The binder covers a surface of an Actinokineospora isochorismatase, an enzyme of siderophore biosynthesis. This surface joins a loop near the target's N-terminus, a helix bearing both charged and aromatic side chains, and a largely hydrophobic stretch near the C-terminus. All structures and binding changes here are computed, and none has been checked by measurement.

Target sequence: MTQPVADPYDMSAAAVLPERASSWSCRSDRALLLVHDLPAEIDTECAPLRDLAFNLDQLRETCHELGVPVARSSVRFEGGPGPGEHWLANLSADHFGGLRALLDSFGRDQLLLTGVRAHAACLMSAAGPALAGVQVFCVADAIVDRSLDEHRHSVRAAADHGATPITTGQVIGQLLGVLT

Starting 74-residue minibinder: GKKIKKRRQLLAKVKGEEKPLYRNFFLDENGELNEEFVEVLKELQKRKKDKLGNPIKDEDIEFEVVEEEIEVEV

The predicted pose of the binder on its target:
Amino acid sequence: MTQPVADPYDMSAAAVLPERASSWSCRSDRALLLVHDLPAEIDTECAPLRDLAFNLDQLRETCHELGVPVARSSVRFEGGPGPGEHWLANLSADHFGGLRALLDSFGRDQLLLTGVRAHAACLMSAAGPALAGVQVFCVADAIVDRSLDEHRHSVRAAADHGATPITTGQVIGQLLGVLT
Amino acid sequence: GKKIKKRRQLLAKVKGEEKPLYRNFFLDENGELNEEFVEVLKELQKRKKDKLGNPIKDEDIEFEVVEEEIEVEV
């Protein structure tokens, strides 16, 4: 029997934004949305996964409408993209070259991190030379971790390593040009 | 163990549509509507079309904060 993706927890209690060091805003002509390690089937009885699925649907719809590239990734060499999306296999702490190449190919220098257990990617993007010059946004209510405490830790760690913590609503508002 | 927790969520309704949309994450820490996101939510709804293919108007969108129950691990 496989371990569940997450123990159930309240996303609104997990996605509390720490203070951010920067006032960067994401833009539809600079951003790329990354959806990391999303399961093929979402357990909608698990509250954080249900919240994640809802937020990702809104983010992906907005990105597709505005021409923001969307990529899916996995820590495994298996899986594939959704329609009109790109695939990054084997994305891990040591393997950001494919992500950088994708950003460069679209001329994009803003990365929107979402998905399951994206904390390793968040940490490495903030600290690593592979994404030097890329503004990284940790979308705190569009990630899921194993528990409430791990989720909060991931958001804080991403901010401590230079990522900008942000919410789905803020991303959408900024991409649409409604928020600053 | 697991417990039932009550939390507030935003219900957005479009007149003439049966299915509401939820925006849990546009609420403040007290579970009240964060007014700065009202225009974001309206813009999102207006980019969708009704069953007849017509744009959805601002006046056709209503917001309500409702309570939901979720199961959480404690």
């Amino acid at each position: 029997m496989t371990q569940p993706v997450a123990d159930p927890y309240d996303m609104s209690a997990a996605a509390v934004l720490p203070e951010r060091a920067s006032s960067w805003s994401c833009r539809s002509d600079r951003a790329l949305l990354l959806v990391h390690d999303l399961p093929a089937e979402i357990d909608t009885e698990c509250a954080p996964l249900r919240d994640l699925a809802f937020n990702l649907d809104q983010l992906r719809e907005t990105c597709h409408e505005l021409g923001v590239p969307v990529a899916r990734s996995s820590v495994r060499f298996e899986g594939g993209p959704g329609p009109g999306e790109h695939w990054l296999a084997n994305l891990s702490a040591d393997h950001f070259g494919g992500l950088r190449a994708l950003l460069d190919s679209f001329g994009r220098d803003q990365l929107l991190l979402t998905g399951v257990r994206a904390h390793a990617a968040c940490l490495m993007s903030a600290a690593g030379p592979a994404l030097a010059g890329v503004q990284v946004f940790c979308v705190a209510d569009a990630i899921v971790d194993r528990s409430l405490d791990e989720h909060r830790h991931s958001v804080r760690a991403a901010a401590d390593h230079g990522a900008t913590p942000i919410t789905t609503g803020q991303v959408i508002g900024q991409l649409l040009g409604v928020l600053t | 163990g697991k417990k039932i927790k009550k939390r507030r969520q935003l219900l957005a309704k479009v007149k003439g549509e049966e299915k509401p949309l939820y925006r849990n994450f546009f609420l403040d820490e007290n579970g009240e509507l964060n007014e700065e996101f009202v225009e974001v939510l309206k813009e999102l709804q207006k980019r969708k079309k009704d069953k007849l293919g017509n744009p959805i108007k601002d006046e056709d969108i209503e917001f309500e904060v409702v309570e939901e129950e979720i199961e959480v691990e404690v």

Each variant is built on, and compared with, the best design so far. Residues belong to the binder unless marked as the target's.

## Variant 1

F26, in strand 2, packs on target G169, while E71 grazes target P8, Y9 and A47. Is there any binding penalty from F26H with E71Q?

Prediction: None, and no bonus either, so neither swap is kept. H26 meets target A15 and T167 and hydrogen-bonds to target D141, perhaps offsetting the lost contact. Q71 stays peripheral.

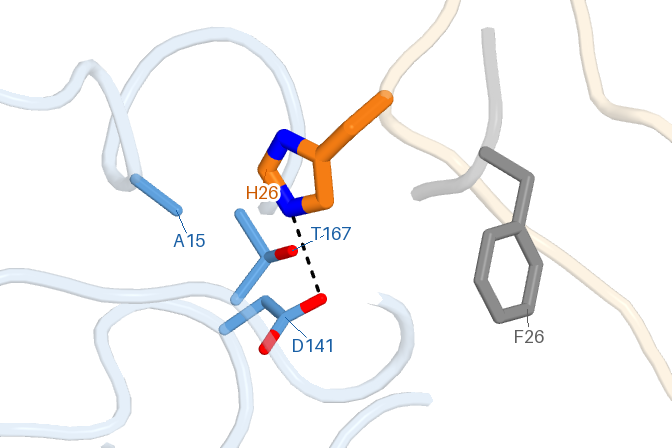
F26H near target A15, D141 and T167, with the old side chain gray, the new one orange and target residues blue, and the old binder overlaid on the new pose. Throughout, dashed lines are the polar contacts of just the one model drawn; a bond that most other predictions lack is treated as absent in the text.

## Variant 2

Y22, in a loop, brushes target F54, and E43, in helix 1, rests on target L176 and V178. Does Y22F with E43Q help, hurt or do nothing?

Prediction: Neutral, and the pair is set aside. F22 packs on target Q58, and Q43 retains target V178. Neither the hydroxyl nor the charge seems essential.

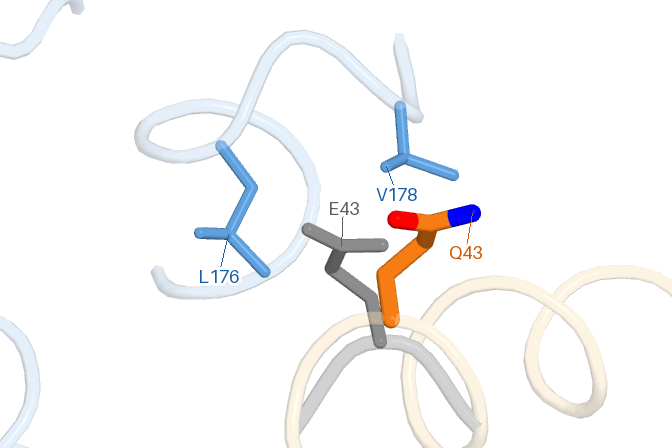
E43Q beside target L176 and V178.

## Variant 3

In strand 1, G1 makes no lasting contact and K5 forms a salt bridge with target D10. Does G1M with K5E bind tighter or looser?

Prediction: Neither, so the starting design stays. Both new residues are free of the target, but R7 now packs on target D10, possibly compensating.

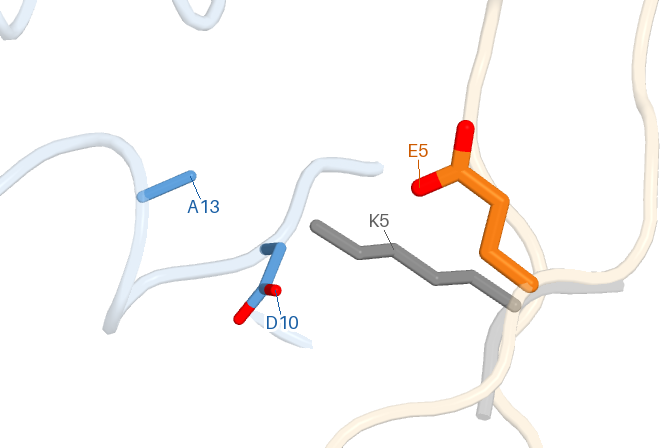
K5E near target D10 and A13.

## Variant 4

N24, in strand 2, hydrogen-bonds to target D51; loop residues D28 and L33 have no steady partner. What would you expect from N24S, D28P and L33V?

Prediction: Probably stronger binding, and all three carry forward. S24 makes a backbone hydrogen bond to target Q58, and F26 now lies on target D51 and F54. Strand 2 may settle better, although some contacts elsewhere disappear and no single swap can take credit.

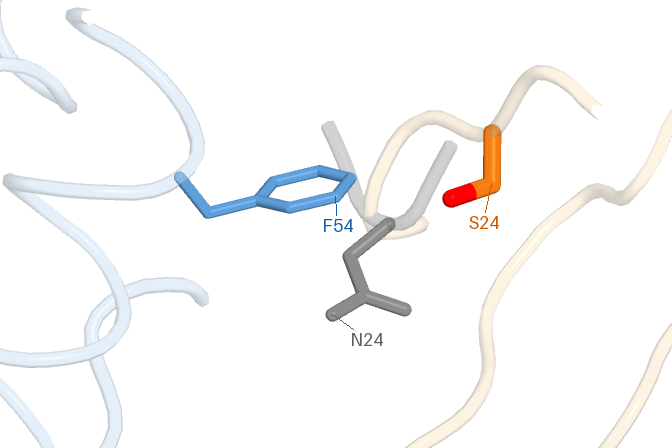
N24S near target F54, with the old binder overlaid on the new pose.

## Variant 5

E43 lies against target L176 and V178, and I70, in strand 3, against target D10. Is binding up, down or flat after E43P and I70V?

Prediction: Far down, with no reliable placement of the binder; both are dropped. Position 43 tolerated glutamine, so proline may be disrupting the helix, though the smaller valine could contribute.

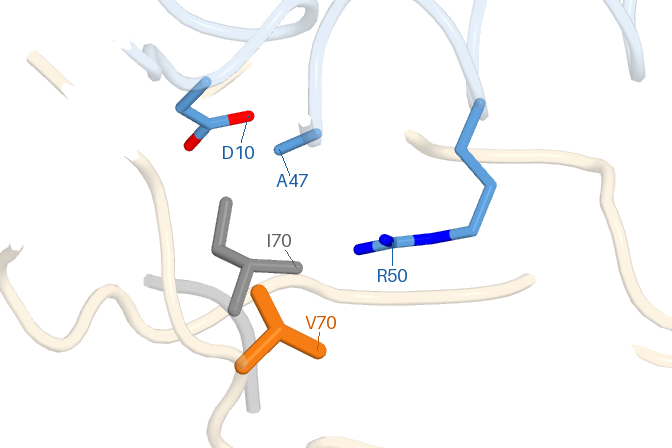
I70V overlaid on the earlier pose, near target D10, A47 and R50.

## Variant 6

In helix 1, F37 currently lacks a steady contact and E39 skims target V178. Do F37H and E39K cost any binding?

Prediction: No cost and no gain, so neither is adopted. H37 stays unengaged and K39 only grazes target V178 and L179, which likely explains the indifference.

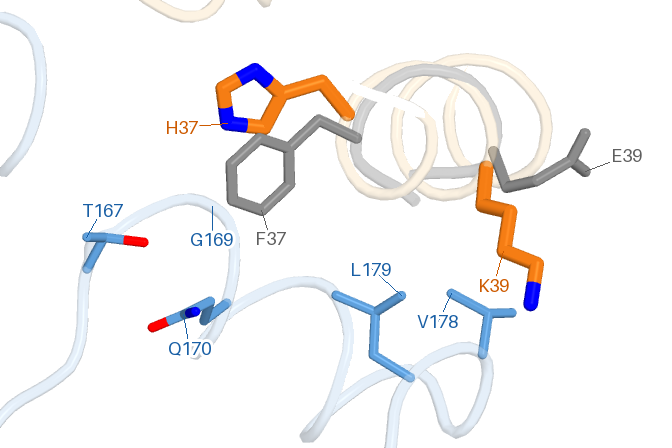
E39K and F37H with target T167, G169, Q170, V178 and L179.

## Variant 7

E36, in helix 1, packs on target L179, and I70 on target D10. How would you rate E36L with I70W?

Prediction: It hurts badly and is discarded. The binding arrangement becomes uncertain. Tryptophan may be too bulky here, but the leucine's part cannot be separated out.

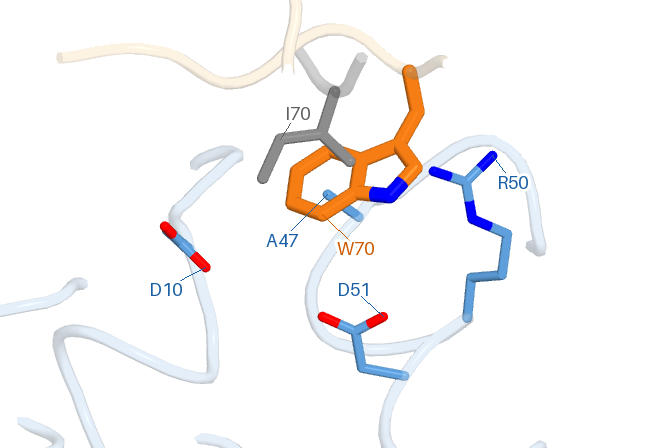
I70W near target D10, A47, R50 and D51.

## Variant 8

R7, in strand 1, forms salt bridges with target D10 and D51, while L44, in helix 1, packs on target I172 and L176. Is the R7K, L44Q variant tighter or looser?

Prediction: Much looser, with no dependable pose, and it is dropped. Lysine may span two acids less well than arginine, and glutamine brings a polar group to a hydrophobic patch.

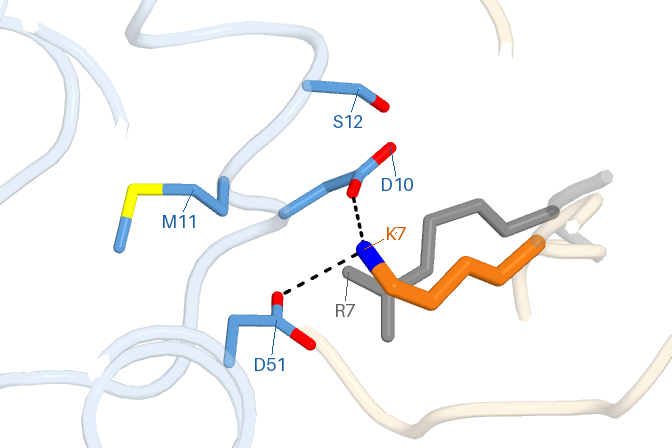
R7K near target D10, M11, S12 and D51.

## Variant 9

F26 touches target D51 and F54, K48 pairs with target E61, and V72 packs on target Y9 and D10. What might F26H, K48E and V72P do to binding?

Prediction: Probably weaken it greatly, so none is kept. The complex is too uncertain to read contacts from. Glutamate could repel target E61, and proline could distort strand 3. F26H was tolerated earlier, but in different surroundings.

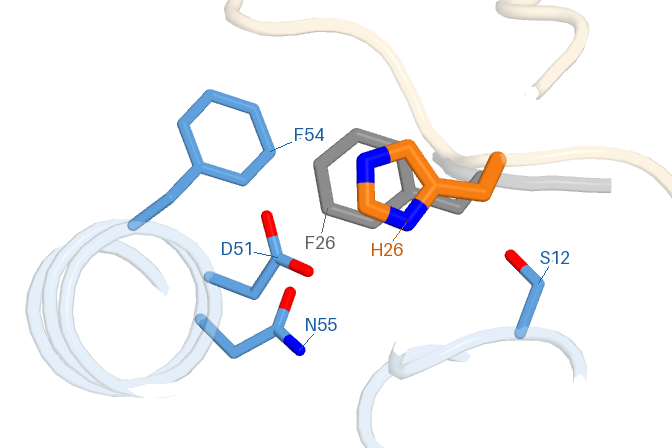
F26H overlaid on the earlier pose, near target S12, D51, F54 and N55.

## Variant 10

F26 and V72 sit as before, while E73 packs on target D7 and P8, bonding backbone to backbone with the latter. Up, down or flat after F26L, V72L and E73D?

Prediction: Down, and the swaps are left behind. L26 merely brushes target M11 and S12, L72 shifts to target P8 and Y9, and D73 loses the backbone bond. Any of these could loosen the fit.

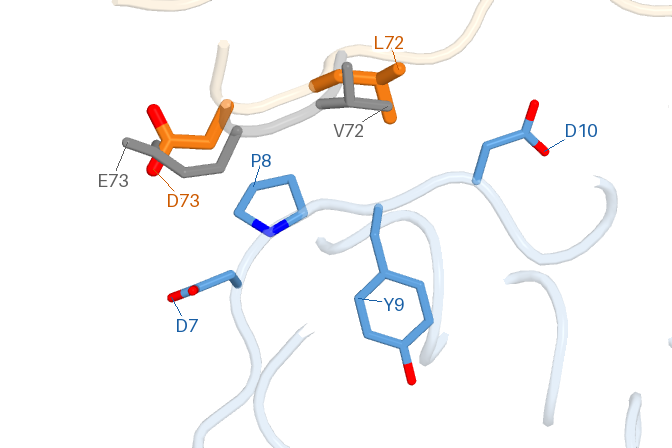
V72L and E73D along target D7, P8, Y9 and D10.

## Variant 11

K5 pairs with target D10, R23 now pairs with target E61, and V72 rests on target Y9 and D10. Any penalty from K5E, R23H and V72I?

Prediction: Yes, a penalty, so none carries forward. E5 sits near the like-charged target D10, H23 trades its salt bridge for packing on target F54, and I72 keeps valine's partners. Since K5E was tolerated before, losing both salt bridges together may be what matters.

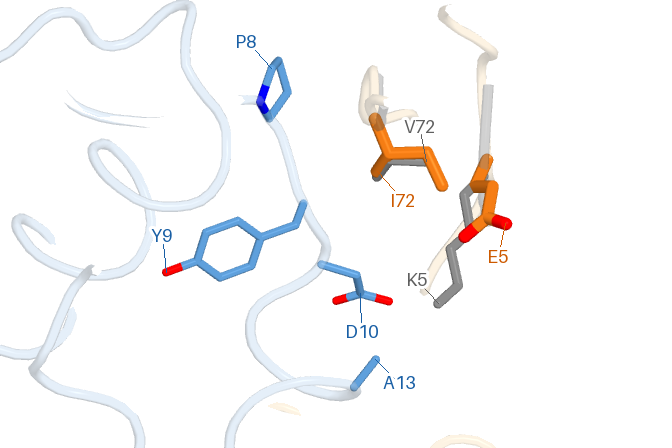
V72I and K5E near target P8, Y9, D10 and A13.

## Variant 12

S24 has its backbone bond to target Q58; F37 and loop residue G53 make no steady contact. Do S24N, F37H and G53K help or hurt?

Prediction: They hurt and are dropped. None of the new residues holds the target. F37H was tolerated in variant 6, pointing toward the lost bond at 24 or lost loop flexibility at 53.

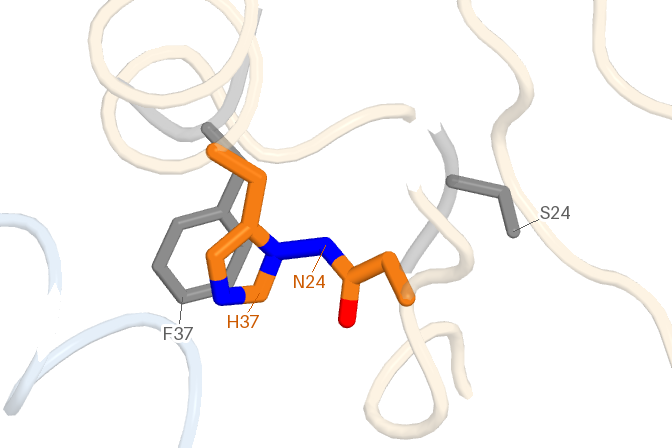
S24N and F37H, with the old binder overlaid on the new pose and no target residue near enough to draw.

## Variant 13

Loop residue L21 has no steady partner, and L44 lies on target I172 and L176. Tighter or looser with L21K and L44M?

Prediction: Tighter, making this the best design so far. K21 forms salt bridges with target D57 and E61, and M44 packs on target Q58 and I172. Added charge pairing and a flexible nonpolar side chain may both contribute.

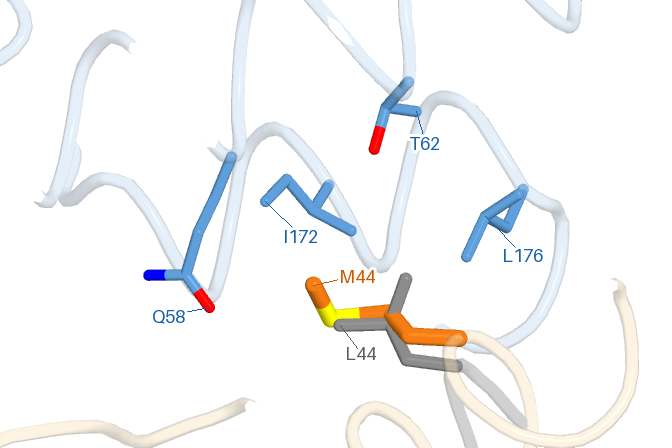
L44M among target Q58, T62, I172 and L176.

## Variant 14

E36 touches target L179, and V40, in helix 1, nestles against target I172, G173, V178 and L179. What do you expect of E36D with V40L?

Prediction: Probably much weaker binding; neither is kept. D36 loses contact and L40 retains only target V178 and L179. F37, which had regained target G169 and Q170, lets go too. Leucine may prop the helix away, or aspartate may be too short.

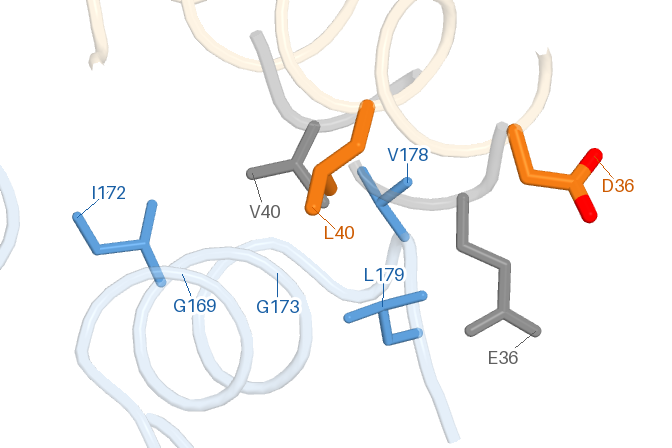
V40L and E36D near target G169, I172, G173, V178 and L179.

## Variant 15

F25, in strand 2, packs on target G169, and K48 now pairs with target E61 and E65. Which way does binding go after F25Q and K48Q?

Prediction: Down, so both are discarded. Q25 loses contact, Q48 replaces salt bridges with hydrogen bonds, and S24 loses its backbone bond. Neutral amides seem poor substitutes for the ring, the charge or both.

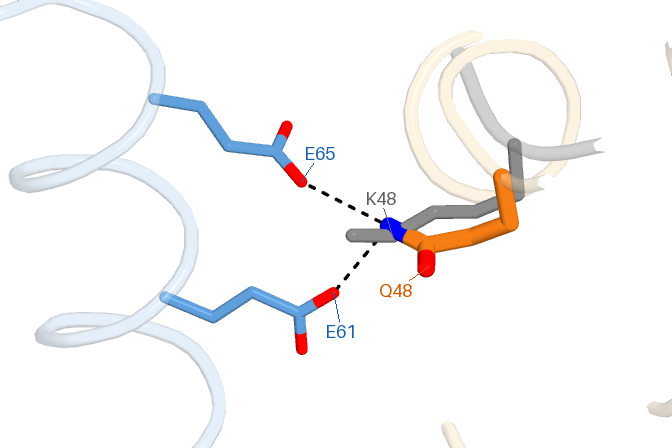
K48Q beside target E61 and E65.

## Variant 16

Neither Q9, in strand 1, nor Q45, in helix 1, steadily touches the target. Is there a price for Q9R with Q45H?

Prediction: None; binding improves, and both are kept. R9 only grazes target D51 and F54, and H45 stays clear. Extra positive charge near an acid might help, but the contacts explain little.

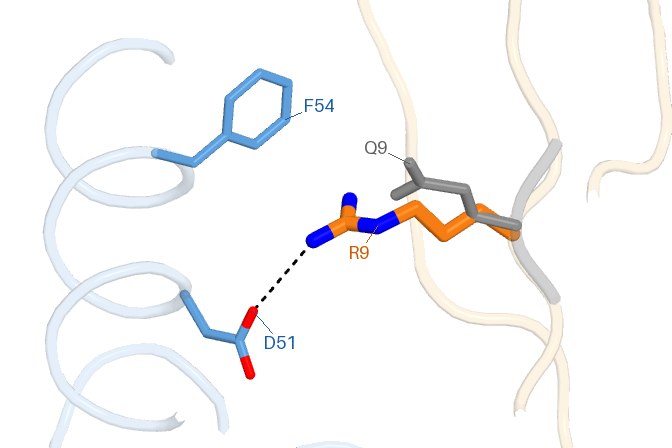
Q9R near target D51 and F54.

## Variant 17

K21 pairs with target E61, V40 sits against target I172, G173, V178 and L179, and V72 against target Y9 and D10. Are K21Y, V40F and V72E helpful, harmful or neutral?

Prediction: Very harmful, leaving no trustworthy pose, and all are dropped. Tyrosine removes a charge, phenylalanine may crowd valine's site, and glutamate may repel target D10.

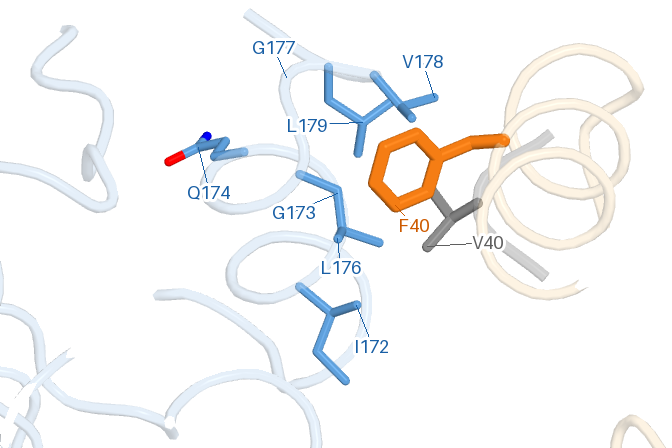
V40F overlaid on the earlier pose, near target I172, G173 and L176 through L179.

## Variant 18

F25 packs on target G169 and I172, while E73 touches target D7 and bonds to target P8's backbone. Does F25L with E73K bind more tightly or more loosely?

Prediction: More loosely, so neither stays. K73 keeps the backbone bond and gains a salt bridge with target D7, but L25 loses target I172. Lost packing plausibly outweighs the new charge pair.

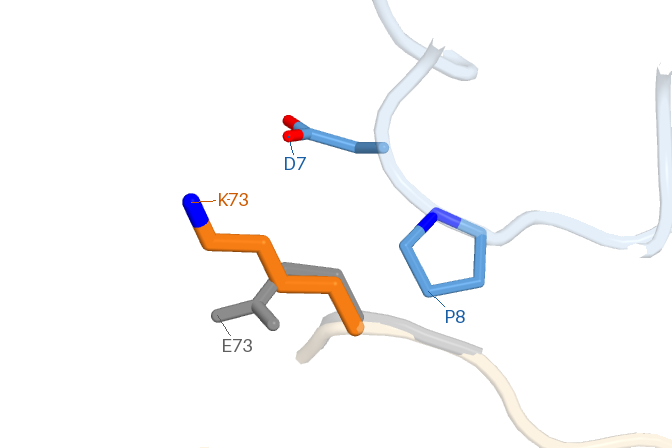
E73K beside target D7 and P8.

## What this target wants

The overall best is variant 16, combining Q9R, L21K, N24S, D28P, L33V, L44M and Q45H. It is predicted to bind far better than the start, with a confidently modelled interface.

Final sequence: GKKIKKRRRLLAKVKGEEKPKYRSFFLPENGEVNEEFVEVLKEMHKRKKDKLGNPIKDEDIEFEVVEEEIEVEV

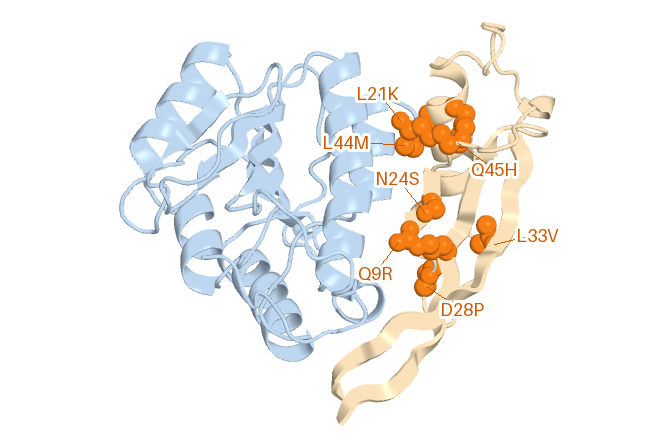
The final complex, with the target pale blue, the binder pale orange and changed side chains as orange spheres.

The predictions favor positive side chains facing the target's acids: K5 and R7 at target D10, R7 also at target D51, and K21, R23, R47 and K48 along target E61 and E65. On the target's C-terminal patch, they favor aromatic F25, compact V40 and nonpolar M44. F26 packs near target M11 and D51, and small S24 accompanies a backbone bond to target Q58. I70 and V72 cover the target's N-terminal loop, with E73 bonding to its backbone.

The predictions argue against enlarging position 40, resizing 70, losing the rings at 25 and 26, stripping charge from 48, and putting proline in the contacting helix or strands. Because these swaps always came with others, each preference remains an inference.